# Reshaping a minibinder for a FAS1-like dehydratase domain

The target was a FAS1-like dehydratase domain-containing protein from Chloroflexota: MEHMPLQDLDSGHEFPPESLVISESEAAAYAAAVGDRSAQPSERVPSMAVIAAGLSRFIKQLGLADGTVEVVHASQEASFNRPITPGDILQIRATLKSNAERRGSRFATVEMLFVDDAGEAVAEASSLIVVNAS

The starting design was a 90-residue minibinder: EHIRLDLLPSPDGPPPTEQEMAEASLLPVGDKLDKATDEEMEEFLEEIREAIEDYREEAEEEDEDDARFRLLRRLMRANKRFVRRLRRRQ

Co-folded model of the target and the binder:
Amino acid sequence: MEHMPLQDLDSGHEFPPESLVISESEAAAYAAAVGDRSAQPSERVPSMAVIAAGLSRFIKQLGLADGTVEVVHASQEASFNRPITPGDILQIRATLKSNAERRGSRFATVEMLFVDDAGEAVAEASSLIVVNAS
Amino acid sequence: EHIRLDLLPSPDGPPPTEQEMAEASLLPVGDKLDKATDEEMEEFLEEIREAIEDYREEAEEEDEDDARFRLLRRLMRANKRFVRRLRRRQ
Repeated sequence: MEHMPLQDLDSGHEFPPESLVISESEAAAYAAAVGDRSAQPSERVPSMAVIAAGLSRFIKQLGLADGTVEVVHASQEASFNRPITPGDILQIRATLKSNAERRGSRFATVEMLFVDDAGEAVAEASSLIVVNAS
Repeated sequence: EHIRLDLLPSPDGPPPTEQEMAEASLLPVGDKLDKATDEEMEEFLEEIREAIEDYREEAEEEDEDDARFRLLRRLMRANKRFVRRLRRRQ
């Protein structure tokens, strides 16, 4: 099974959907890692933990997750309609909104829609990743 | 709730907070966070903080676009080193 390299994908590419469930312990680990001392992970998953877990699925689909490629998350925008509780079952639908090369780097925007098991949109996110294109 | 994070903020604006920097920097490694020790995490985030501080000084002294691309490359290399370290412990 091969990943299509990011350089071969067109804007508008729809990723295969992903699923996501975040446990209380995963939420707590994220809060600790980022220094979020106000977090109450038994009651709520930190919003950026949801985004991080979701984006990592598509980074993996792009073949960027194995440490052989230079990549950075440069910018993030997201909106949440409600808090996410540990154990919530989410599906993530993502598209590659833009994909352009400049000065030896590739700037790709991944848009994600997070949907709960009732079919309701919970969050939207737009992530800018930058990859060494040289 | 609306969120906006940027590792390449305007050098004229406030620098990102430690939490904002961590949240933005750790997104690419999200499914490996539980594999990093506290020390590895602190070292990685310190590298990122230093790169951003240098960028803010460089952008005032040089072409801002040149400083931005230098920052991007430093962040990319730091991320790659961090991910490789986490994989090696397996």

The site centred on a target strand running from V71 to F80. The binder's first strand paired with it, while its first helix lay against target A33, V34 and M48. Its third helix covered target V72, F107 and V130, reaching R102 and R103 at one end and the loop around G67 at the other.

All structures and effects described here came from a structural model, so they are plausible predictions that remain untested. Each variant was built on, and compared with, the best design so far, called the incumbent.

## L to K at position 7

Binder L7, just past the first strand, shared a backbone hydrogen bond with target A74. With lysine there, the variant scored far below the starting design and could not be placed reliably on the target. One possible reason is that a charged side chain would have had to sit in a sheltered, nonpolar spot.

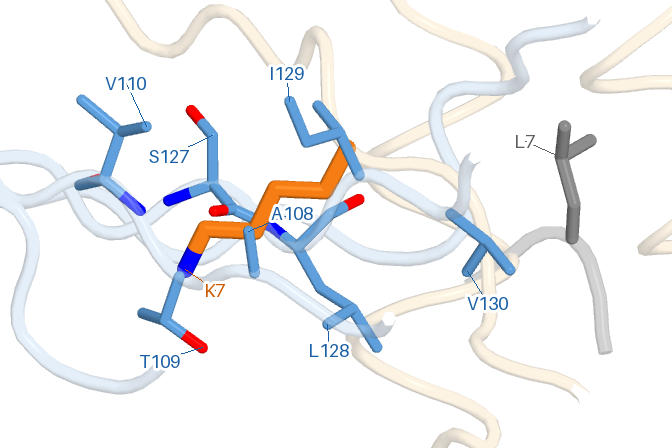
L to K at position 7, overlaid on the earlier pose near target V110, L128 and V130, with the old side chain gray, the new one orange and target residues blue. Here and below, any dashes link polar atoms that lie close in one sampled model; some don't hold up in repeat predictions, and the text doesn't count them.

## K to M at position 80

In the third helix, binder K80 rested against target G67, T68 and E70. Methionine left predicted binding about the same. It touched target T68, V69 and E70, suggesting that a long side chain could follow this loop with or without a charge.

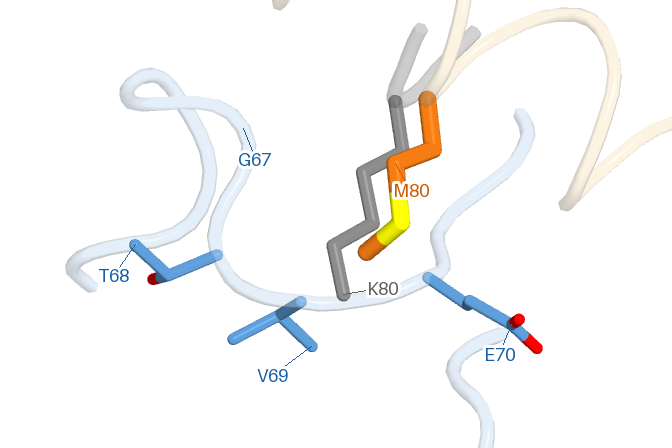
K to M at position 80, beside target G67 through E70.

## Q to Y at position 19 and V to Y at position 83

Binder Q19, in the first helix, touched target D36, and V83, in the third, touched target G67. The pair of tyrosines was predicted to bind much more weakly.

Y19 met target V34, while Y83 lay against target D66 and G67 and hydrogen-bonded to the A65 backbone. Elsewhere, the first helix lost contacts with target A33, M48 and H73. The bulky rings may have shifted the binder, though neither was tested alone.

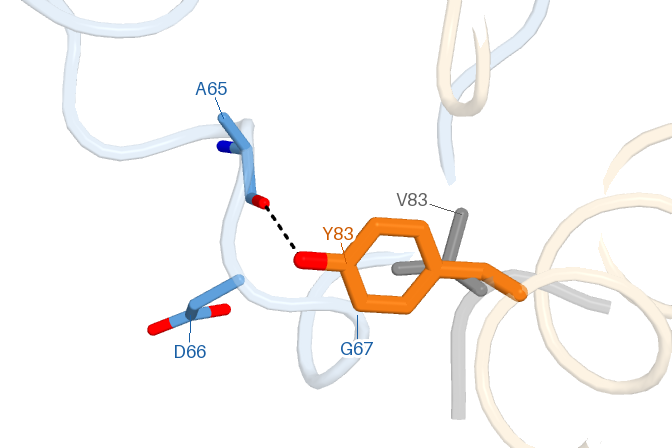
V to Y at position 83, with target A65, D66 and G67.

## G to Y at position 30

Binder G30, in the loop after the first helix, only grazed target A52 and S56. The tyrosine variant scored above the starting design and became the incumbent.

The new ring settled against target A49, A52, A53 and the target's own Y30, and its hydroxyl hydrogen-bonded to target E26. Covering this largely nonpolar patch probably outweighed the packing lost at binder E23, M41 and M76.

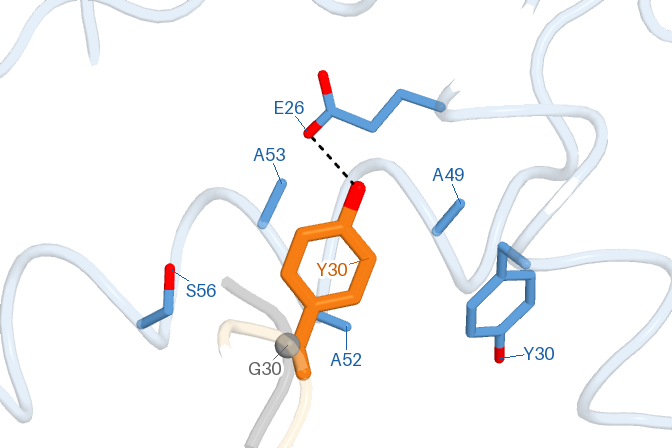
G to Y at position 30, among target E26, Y30, A49, A52 and A53.

## L to Y at position 72

From the third helix, binder L72 contacted target F107 and V130. Tyrosine scored level with the incumbent. It kept the same partners, so the larger ring apparently fitted without offering much more than leucine.

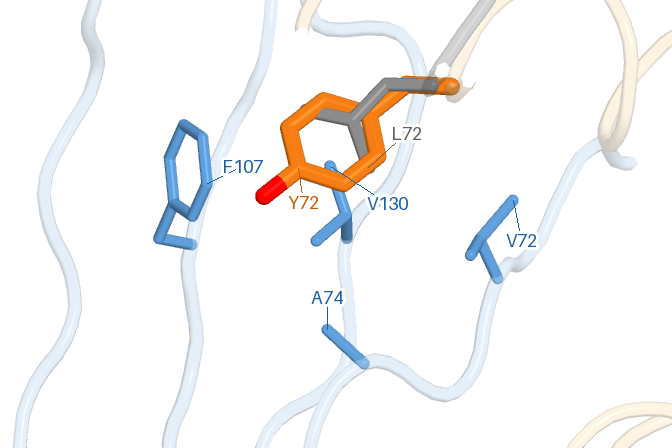
L to Y at position 72, near target F107 and V130.

## M to S at position 41

Binder M41, in the second helix, by now only brushed target A33. Shortening it to serine made no appreciable difference to predicted binding. S41 had no lasting target contact, consistent with a peripheral position.

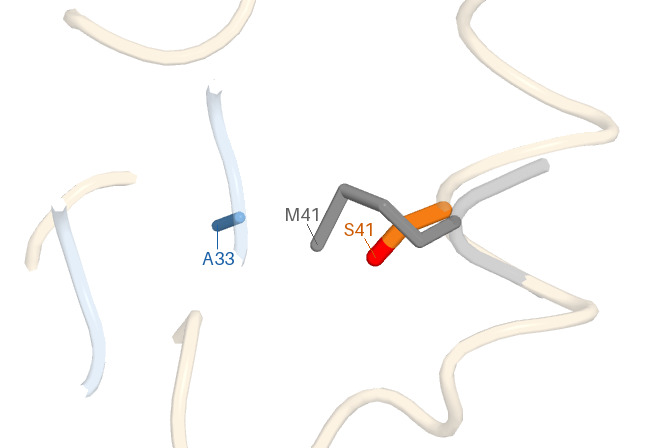
M to S at position 41, with target A33.

## L to I at position 8

Binder L8 leaned on target A74 from the loop after the first strand. The isoleucine variant roughly tied with the incumbent. I8 only skimmed that alanine, while binder D6 gained a hydrogen bond to target S75, perhaps an even trade.

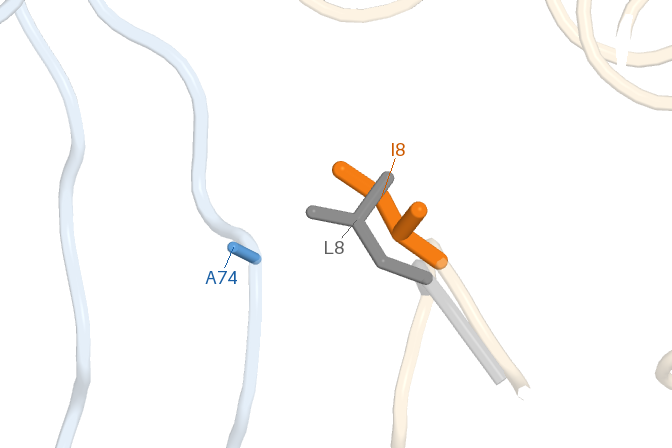
L to I at position 8, beside target A74.

## A to S at position 24 and L to S at position 27

Both positions lay in the binder's first helix. The A24 backbone hydrogen-bonded to target H73, and L27 contacted target M48, I51, A52, L55 and H73. This variant was predicted to bind more tightly, and both serines were carried forward.

S24 hydrogen-bonded to the backbone of target H73, while S27 touched and hydrogen-bonded to the same histidine. Small hydroxyl groups may have satisfied its polar atoms well enough to repay the lost leucine packing. The mutations came together, so their separate contributions remained unknown.

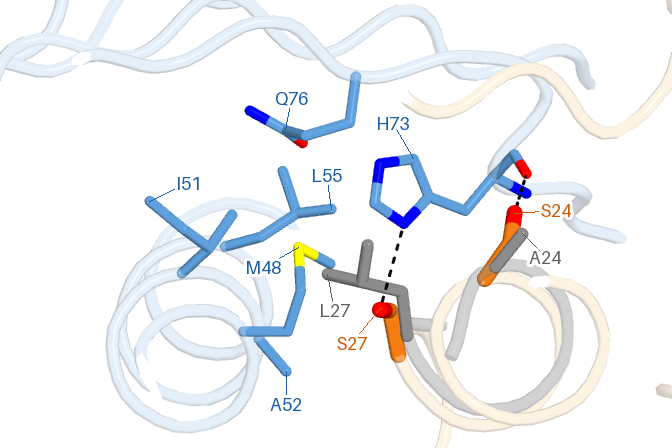
A to S at position 24 and L to S at position 27, around target M48, A52, L55 and H73.

## D to S at position 31 and M to E at position 76

Binder loop residue D31 made only glancing contact with target S56 and R57. M76, in the third helix, pressed against target E70, V72, V130 and V131. Together, the mutations scored far below the incumbent.

No dependable bound arrangement emerged. Placing a negative charge among valines and beside target E70 was the likelier problem, although an effect of the serine could not be excluded.

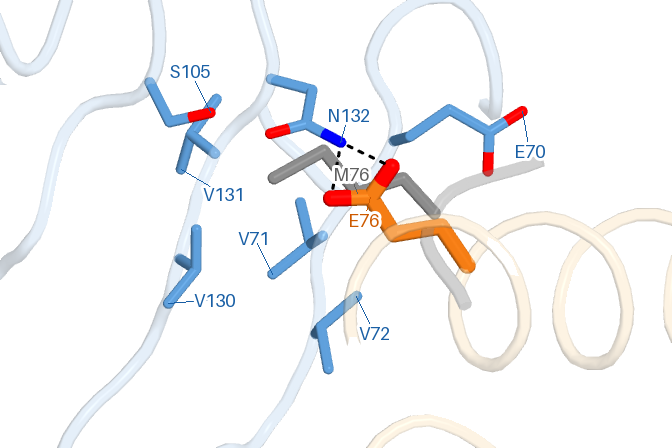
M to E at position 76, near target E70, V72, V130 and V131.

## P to L at position 28

Just after the first helix, binder P28 touched target V71 and H73. Leucine was predicted to bind more tightly, and this variant took over as the incumbent.

L28 kept those partners and also reached target L55, I59 and V72. It probably filled the hydrophobic space between the target's helix and strand more fully. The gain came despite the loss of binder Y30's hydrogen bond to target E26 and binder K80's salt bridge to target E70.

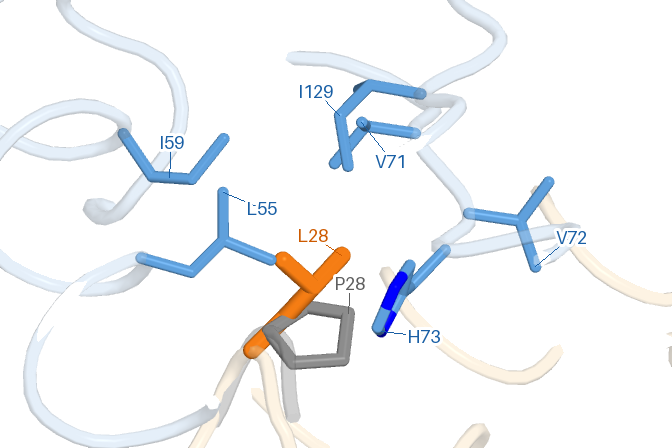
P to L at position 28, among target L55, I59, V71, V72 and H73.

## E to K at position 1 and R to I at position 87

Binder E1 began the first strand, making a salt bridge with target R44, a hydrogen bond to S47 and a backbone pairing with F80. Binder R87, late in the third helix, touched target D66 and hydrogen-bonded to its backbone. The double mutation scored about the same as the incumbent.

K1 retained only the backbone pairing, and I87 only the packing. The lost polar contacts may have mattered little, or been offset when binder Y30 regained its bond to target E26.

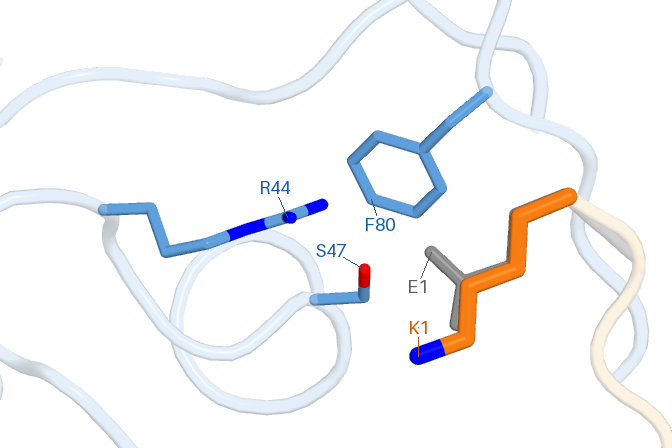
E to K at position 1, with target R44, S47 and F80.

## Q to L at position 19

Binder Q19 still sat against target D36. With leucine in its place, predicted binding held steady. L19 added contact with target V34, but binder S24 lost its backbone hydrogen bond to target H73. The extra nonpolar contact seemed to bring little net benefit.

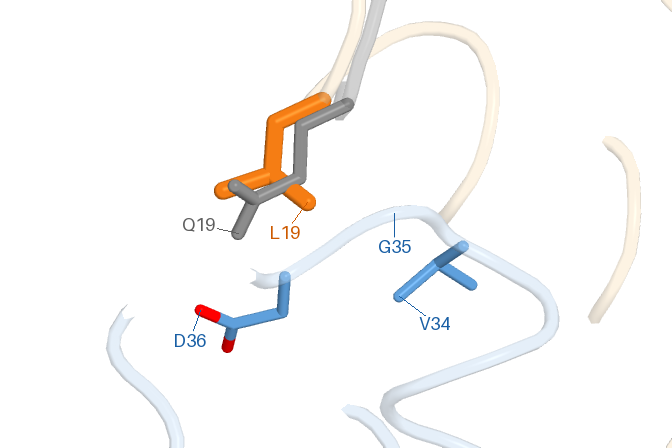
Q to L at position 19, beside target V34, G35 and D36.

## E to Q at position 1

This mutation neutralized binder E1, the partner of target R44, S47 and F80. The variant scored on a par with the incumbent. Q1 kept the hydrogen bonds but lost the salt bridge, which suggested that the charge pair was dispensable, as solvent-exposed ones often are.

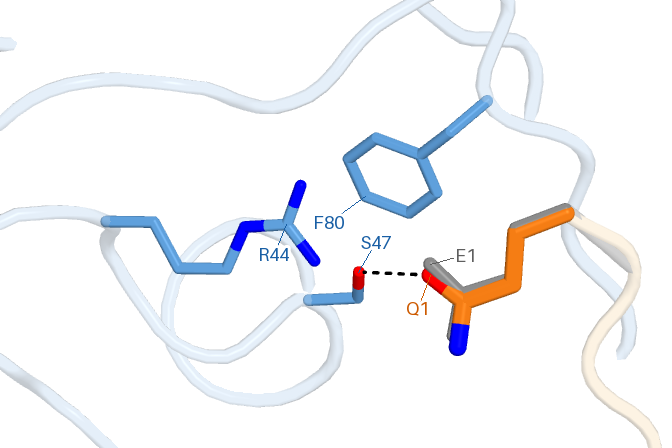
E to Q at position 1, near target R44, S47 and F80.

## E to Q at position 1 and Q to L at position 19

These mutations jointly replaced binder E1, at target R44, S47 and F80, and binder Q19, at target D36. Predicted binding was essentially unchanged. Q1 hydrogen-bonded to target R44, S47 and F80, and L19 touched target V34 and D36. Each mutation had been neutral alone, and they showed no sign of cooperating.

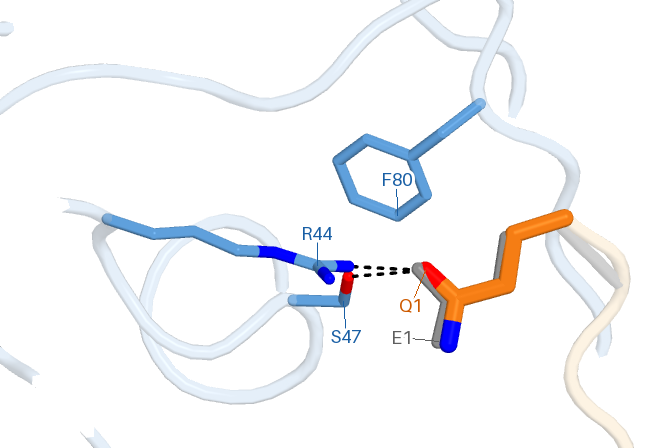
E to Q at position 1 in the double variant, with target R44, S47 and F80.

## R to N at position 87

Binder R87 lay along target D66 and hydrogen-bonded to its backbone. Asparagine scored much like the incumbent. It preserved the bond without the packing, so arginine's length and charge appeared unnecessary here.

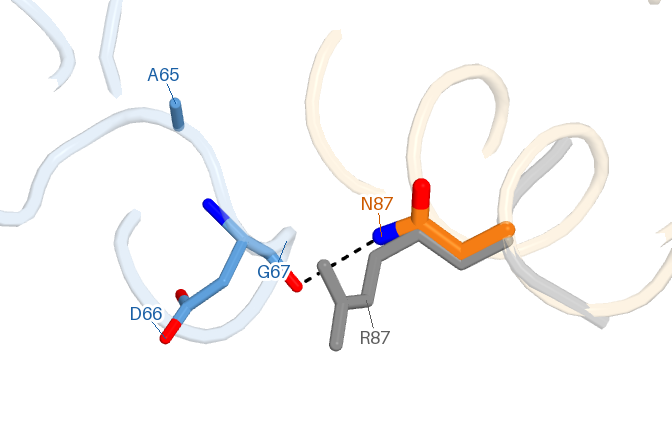
R to N at position 87, beside target A65, D66 and G67.

## E to Q at position 1 and E to R at position 18

Binder E1 engaged target R44, S47 and F80, whereas E18, in the first helix, had no regular target partner. The variant was predicted to bind about as tightly as the incumbent. Q1 again kept the hydrogen bonds, and R18 merely brushed target V34 and G35, probably too lightly to matter.

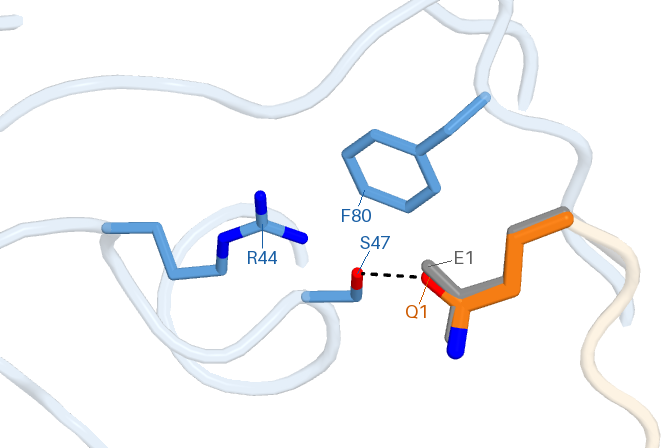
E to Q at position 1, shown with target R44, S47 and F80.

## L to A at position 28

Binder L28 nestled among target L55, I59, V71, V72 and H73. Trimmed to alanine, the design was predicted to bind far more weakly, so leucine stayed.

A28 made no persistent target contact, and binder K32 lost its hydrogen bond to the target's A65 backbone. Since alanine also lacks proline's ring, leucine's earlier gain most likely came from filling space rather than simply freeing the backbone.

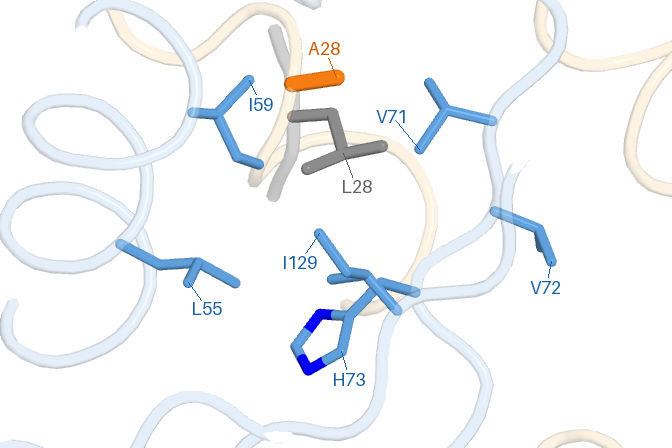
L to A at position 28, among target L55, I59, V71, V72 and H73.

## The resulting design

The best design carried S24, S27, L28 and Y30, and scored far above the start with a confidently modelled interface: EHIRLDLLPSPDGPPPTEQEMAESSLSLVYDKLDKATDEEMEEFLEEIREAIEDYREEAEEEDEDDARFRLLRRLMRANKRFVRRLRRRQ

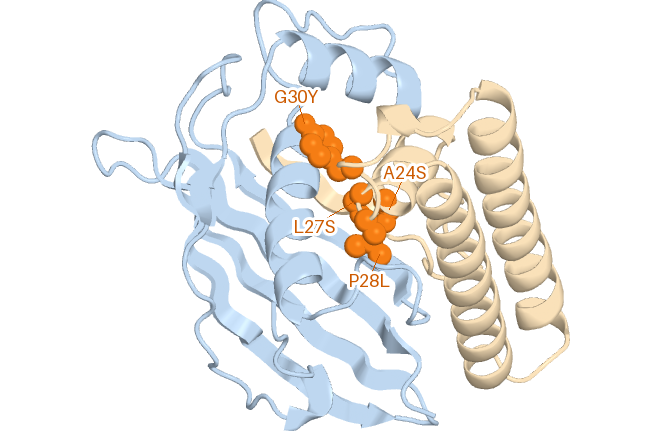
The whole final complex, with the target pale blue, the binder pale orange and side chains that differ from the start as orange spheres.

## What this target wants from a binder

The predictions favored substantial side chains in the loop after the binder's first helix: leucine at position 28 to reach target L55, I59 and V71 through H73, and tyrosine at 30 to cover the alanine-rich patch nearby. They also favored small hydrogen-bonding residues at 24 and 27, tested only as a serine pair, around target H73.

The best model retained backbone pairing from binder positions 1, 3, 5 and 7 to the target strand. It also kept nonpolar binder F69, L72 and M76 over target F107, V130 and V72, and acidic binder D65 and D66 near target R102 and R103, though most of these were never varied. The substitutions tried at binder positions 1, 8, 18, 41, 72, 80 and 87 made little difference, as did leucine at 19.

The predictions argued against lysine at binder position 7 and against shrinking 28 to alanine. They also disfavored tyrosines at 19 and 83 together, and glutamate at 76 combined with serine at 31.